# Changing a minibinder against an Anaerotignum SWIM-type domain protein

The target is a SWIM-type domain-containing protein from Anaerotignum.

Target sequence: MRKLTNLFQKKQKQEKLPEDIFFSPRCVYYESDMEGITSGQYQVFTMYPSLYMEESDDDFWKLCNGILHGLLQNRNVLIAVKIIDSSPETKKAVLQKLTEWKNINPEAVILESDEGYQILCSADEMIFDCKQFEEDFMVLCDCKIYGYSHEVECLHPEQAKQLIAQYQYDIYLYYYKYPDYLEIRVKSNCKEKDLLNVISRVCKENQRRLFVEYEG

Starting binder, 89 residues: MSEEELVKKIVEKIKNMEEDDEEAQDEIVSEILEFIFKIDDEEEKVLLFHRIKKDIMKEVRKFNSLKLRRKTKKVFKKFKEEFFKLMKQ

Modelled complex:
Amino acid sequence: MRKLTNLFQKKQKQEKLPEDIFFSPRCVYYESDMEGITSGQYQVFTMYPSLYMEESDDDFWKLCNGILHGLLQNRNVLIAVKIIDSSPETKKAVLQKLTEWKNINPEAVILESDEGYQILCSADEMIFDCKQFEEDFMVLCDCKIYGYSHEVECLHPEQAKQLIAQYQYDIYLYYYKYPDYLEIRVKSNCKEKDLLNVISRVCKENQRRLFVEYEG
Amino acid sequence: MSEEELVKKIVEKIKNMEEDDEEAQDEIVSEILEFIFKIDDEEEKVLLFHRIKKDIMKEVRKFNSLKLRRKTKKVFKKFKEEFFKLMKQ
């Protein structure tokens, strides 16, 4: 396990960024989910609310929605829902929320899996709203979002497992309401400029700033 | 004390406390705030505030425990309230 001690040094290796994005210098910190990323295969970014978002807690999820939609364009989407407690009460509560989401996303397919549910949809037909994944829902389960090429077949739970385990996705997104952050993994051959342009556009449209950490 | 050492210590304290133990929650929040407020820069404090919560939650998730997640959420609510109260001074 690696410990990193220089999180807030004044010395910074910042690239010039749009004014609406605060890019913290690369901070190396303890990261338990960096397993399975081969060096150089993915770029990992973590985004947090800026200083000014405390007075309006409503706005971070709006930024996350805009970033999610901007990054997922022209892709198929897998949402892997892991239920933390396998009790019948928890499964029922999670399924009720997913059914409500499916009512506004009728083309989405909900599949049952060993750990919970998998949701398949096209990004172009998806209405995704992070607000529907309220803080209480996010206590009951984890939702990880995978964007993948139309060339990758994913029609049933076994293919979804292979897609995840064999890194057959271009983009991984994880939004968690409590605490507020958005984690993004994009393949290293994706242009960093295109990612930053999406983030900048969303921030500018909402007159907000984000902290963005690059983890490599 | 390093950030990693702080995170592990805080997770252990949350595991061992009762769900509605206000005094334990206050003690935990104070300990995290002492770590953060050694930093002078306002934006770096806010970044650290969010990153510590993220790191705590990532450790908490390893246990697959609804009880632990609920306790952590209550700590985070108090932590947020106290952090921004101090930032306004």

The structures and binding effects described here may be plausible, but all are computed rather than measured.

## E4L and K58R

Q: How do E4L and K58R together change the starting binder's predicted binding?

A: They leave it about as is, so the starting design stays. In helix 1, L4 touches target Y29 instead of Y30. In helix 3, R58 keeps the lysine's salt bridge to target E183, trades those to E31 and D33 for E215, and sits near the like-charged R185. These gains and losses may roughly cancel.

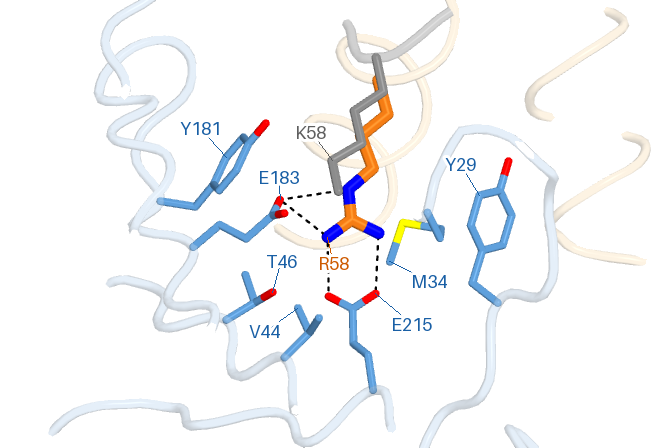
K58R near target Y29, E183 and E215, with the old side chain gray, the new one orange and target residues blue. Each close-up shows one of several predicted models, with close polar atoms joined by dashes; the text goes by what most predictions agree on, which may be fewer bonds.

## L66N

Q: The L66N variant and the starting design are predicted to bind about equally. True or false?

A: False; the variant is predicted to bind worse and is dropped. The binder's L66, in helix 4, rests against target I84, D85, V139 and L140. Asparagine finds no lasting contact there, and the binder shifts position. A polar amide probably suits this largely hydrophobic patch poorly.

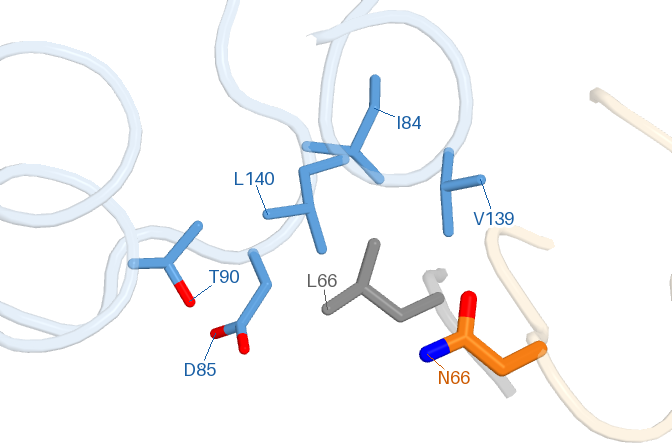
L66N beside target I84, D85, V139 and L140.

## L66I

Q: Does L66I improve recognition of the target?

A: Yes, predicted recognition improves, and this variant becomes the best design so far. Isoleucine stays against target I84, D85 and L140, though it no longer reaches V139. The contacts alone do not explain the gain; its branched, nonpolar shape may simply fit the patch better.

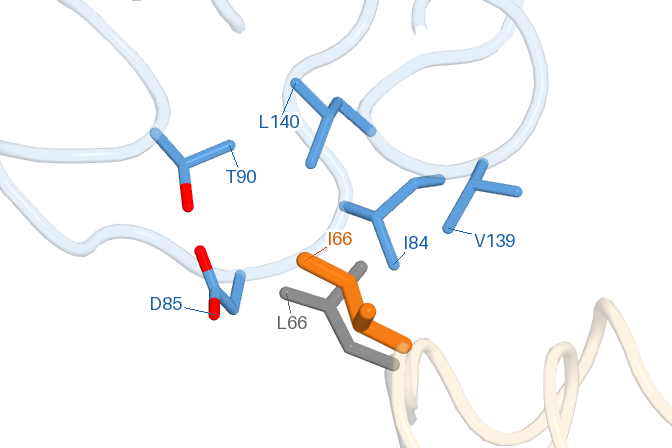
L66I beside target I84, D85, V139 and L140.

## R61M and K73Q

Q: Do R61M and K73Q, added to L66I, weaken or strengthen binding?

A: They strengthen predicted binding, and both are carried forward. In helix 3, R61 forms a salt bridge with target D142 and hydrogen bonds with Y174 and Y181, but lies near the positive K144. Methionine gives these up to nestle against target Y174 and Y176, as flexible nonpolar chains often do with aromatic rings.

In helix 4, K73 leans on target V139 and Y178, whereas Q73 hydrogen-bonds to the Y178 backbone. Binder D55 also gains a salt bridge to target R26. Either change, or both, could account for the improvement.

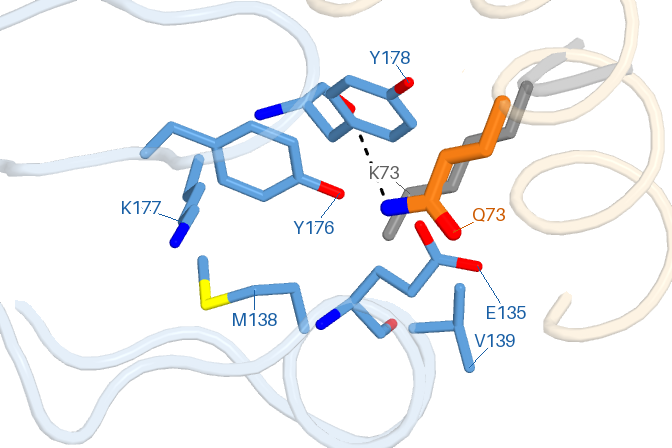
K73Q near target E135, V139 and Y178.

## K53Y and Q73V

Q: After K53Y and Q73V, does binding to the target go down?

A: Yes, it is predicted to go down, and neither change is kept. Tyrosine at 53, in helix 3, adds target Y178 to the existing P179 contact. V73 touches target E135 and Y178, but its side chain cannot make glutamine's hydrogen bond. Losing that bond may contribute, as may losing the salt bridge from binder E43 to target R209.

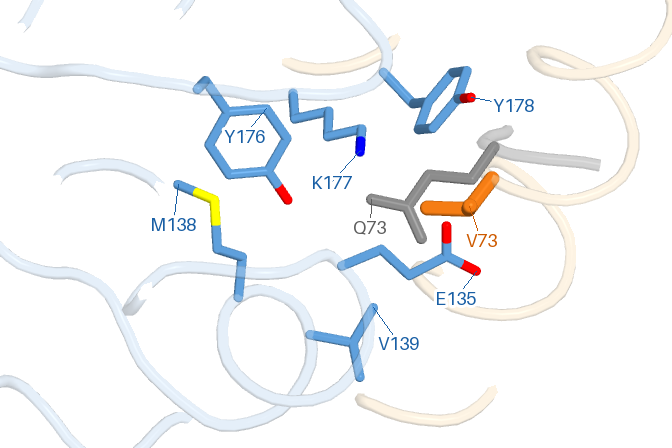
Q73V near target E135, V139 and Y178.

## R70L and F76E

Q: What do R70L and F76E do to the binder's affinity?

A: They lower predicted affinity sharply and are discarded. Both sit in helix 4. R70 only grazes target V139, and leucine has no stable contact. E76 still meets target P179, but replaces an aromatic ring with a charge against a nonpolar proline. That mismatch is a plausible cause, although R70L may share responsibility.

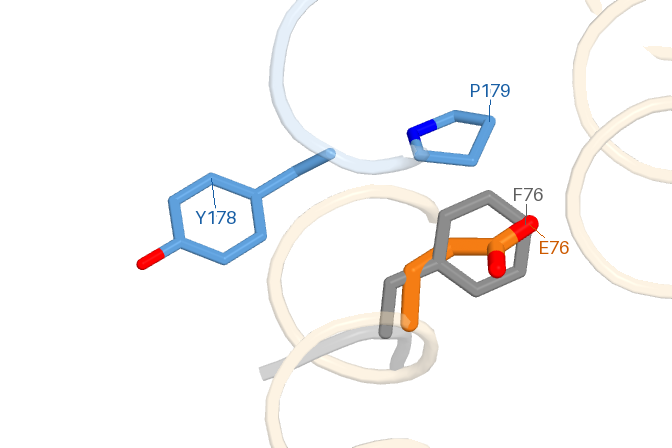
F76E beside target Y178 and P179.

## K53M

Q: How does K53M change binding?

A: Predicted binding stays about the same, so K53 remains. Methionine touches target P179 just as lysine does, suggesting that this contact relies on the chain's length and nonpolar portion more than its charge. Binder Q73 loses its hydrogen bond to target Y178 without an evident penalty, so that bond may be dispensable.

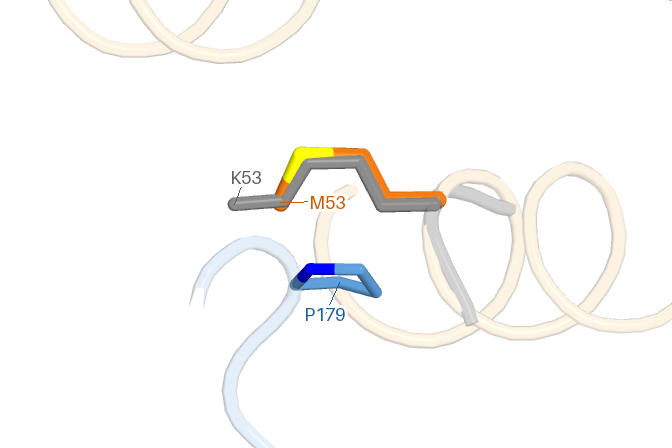
K53M beside target P179.

## K53L and K58F

Q: A variant with K53L and K58F is predicted to match the best design so far. True or false?

A: False; its predicted binding is worse, and it is set aside. L53 preserves the contact with target P179. F58 loses the salt bridge to target E183 and finds no consistent partner. The missing charge is the likelier cause, though the pair does not isolate it.

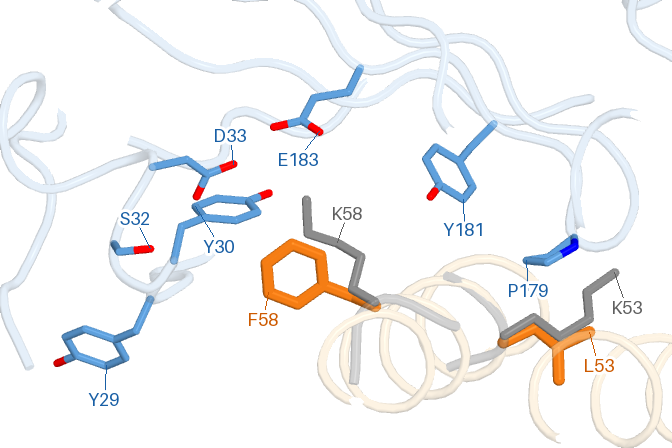
K58F and K53L with target Y30, P179, Y181 and E183.

## E4K

Q: Does E4K improve recognition of the target?

A: No; predicted recognition is essentially unaffected, and E4 stays. The glutamate touches target V28, while lysine has no persistent contact. Tolerance of a charge reversal suggests that this helix 1 position contributes little.

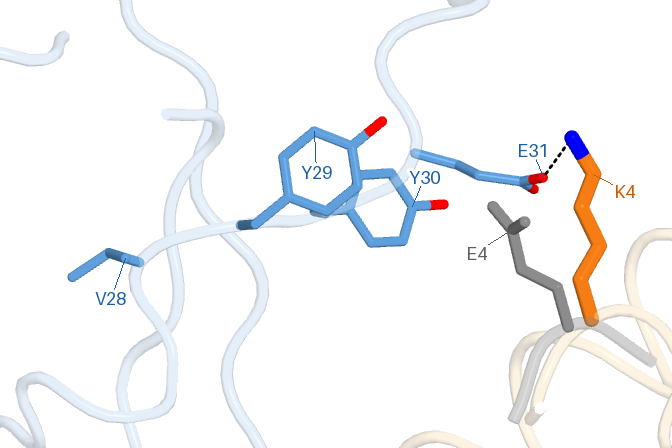
E4K near target V28, Y29, Y30 and E31.

## S65P

Q: Does S65P weaken or strengthen binding?

A: It greatly weakens predicted binding and is not kept. Binder S65, in the loop before helix 4, only brushes target I84, so losing that contact hardly explains the drop. Proline restricts the backbone and may disturb how the loop positions the helix. Farther away, binder E43 loses its salt bridge to target R209.

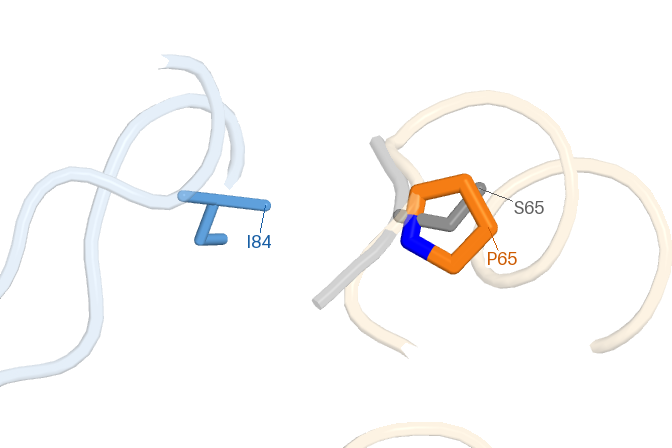
S65P beside target I84.

## M57L and K77E

Q: With M57L and K77E, does binding go down?

A: Yes, predicted binding falls steeply, and both changes are dropped. In helix 3, L57 retains methionine's contacts with target Y176 and P179. In helix 4, K77E removes a salt bridge to target E135 and puts a negative charge in its place. The reversal looks the likelier cause, but a poorer leucine fit cannot be excluded.

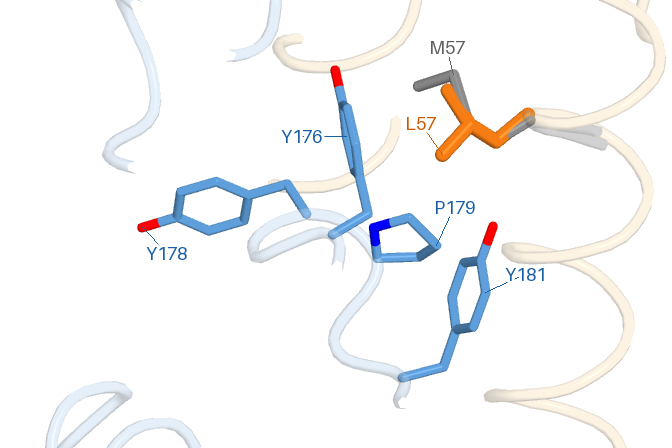
M57L among target Y176, Y178, P179 and Y181.

## V46N and I66V

Q: What do V46N and I66V do to affinity?

A: Nothing meaningful; predicted affinity holds steady, and the best design so far is unchanged. N46, in helix 3, keeps touching target F211 but loses L51. V66 covers the same target residues that isoleucine does in the current design: I84, D85, V139 and L140. A smaller branched, nonpolar residue seems acceptable here, at least in this pairing.

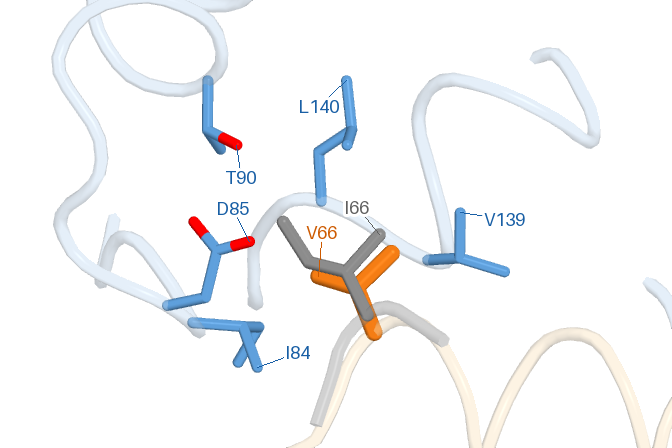
I66V beside target I84, D85, V139 and L140.

## K58D and N64G

Q: Briefly, how do K58D and N64G change binding?

A: They severely erode predicted binding, so neither is retained. D58 swaps the salt bridge to target E183 for one to R185, bringing a negative charge into a mostly acidic area. In the binder's loop, G64 loses asparagine's hydrogen bond to target K82 and merely skims I84. Glycine may also loosen the loop, so both changes could contribute.

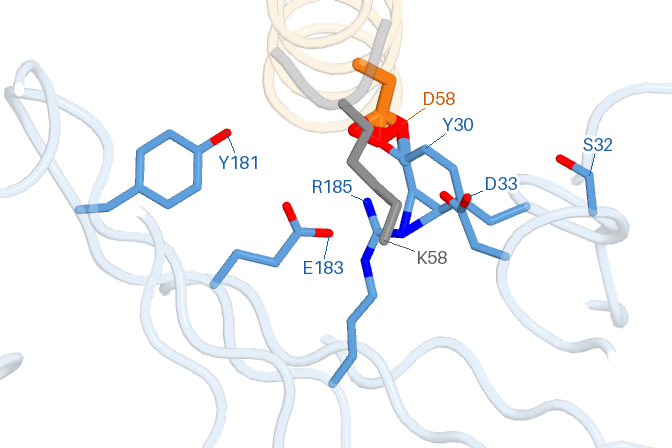
K58D near target D33, E183 and R185.

## K58Y

Q: The K58Y variant is predicted to bind about as well as the best design so far. True or false?

A: False; it is predicted to bind worse, and K58 stays. Tyrosine settles against target Y30 but forfeits the salt bridge to E183. This single change supports the inference that position 58 benefits from a positive charge: the arginine variant holds level, while those with phenylalanine, aspartate or tyrosine decline.

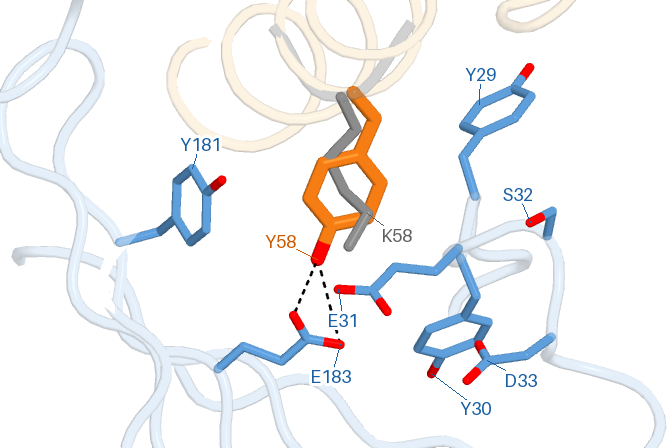
K58Y near target Y29, Y30 and E183.

## D55E and S65R

Q: Do D55E and S65R improve recognition of the target?

A: No, predicted recognition worsens, and both are left out. E55, in helix 3, keeps the salt bridge to target R26 but loses contact with Y30. R65, like serine, makes only glancing contact with target I84. Binder N64 and Q73 lose their hydrogen bonds to target K82 and Y178. A disturbed loop is possible, but the two effects cannot be separated.

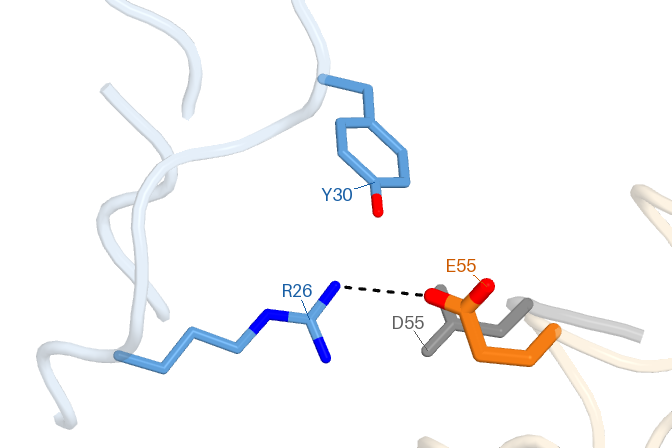
D55E beside target R26 and Y30.

## The resulting design

The best design overall carries R61M, L66I and K73Q. It is predicted to bind far better than the starting design, with a confidently modelled interface.

Final sequence: MSEEELVKKIVEKIKNMEEDDEEAQDEIVSEILEFIFKIDDEEEKVLLFHRIKKDIMKEVMKFNSIKLRRKTQKVFKKFKEEFFKLMKQ

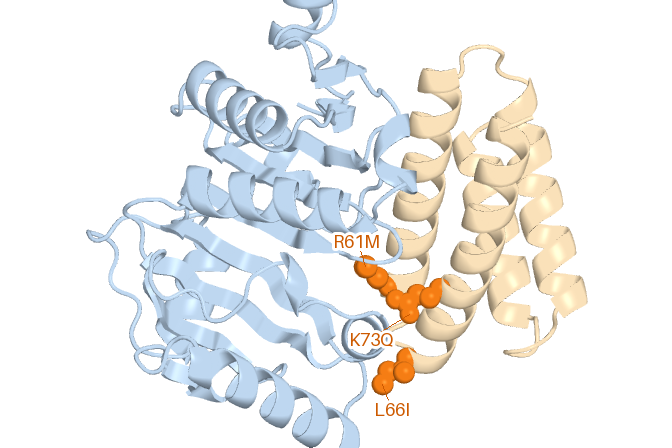
The final complex, with the target pale blue, the binder pale orange and side chains that differ from the start as orange spheres.

## What the predictions favor

Helices 3 and 4 carry the modelled interface. The clearest preference is for a branched, nonpolar residue at binder position 66, against target I84, V139 and L140, with isoleucine preferred to leucine. Methionine at 61, against target Y174 and Y176, and glutamine at 73, beside Y178, are favored as a pair.

The predictions also favor a positive charge at 58, facing target E183. Variants with paired changes suggest keeping K77 opposite target E135, F76 against P179, and N64 beside K82. Binder E43, L47, H50, R51, K54, R69 and K80 also contact the target, but their preferences are untested. Positions 4 and 53 tolerate some change.

The predictions argue against asparagine at 66, proline at 65 and aromatic residues at 58. With less certainty, they also argue against acidic residues at 58, 76 and 77.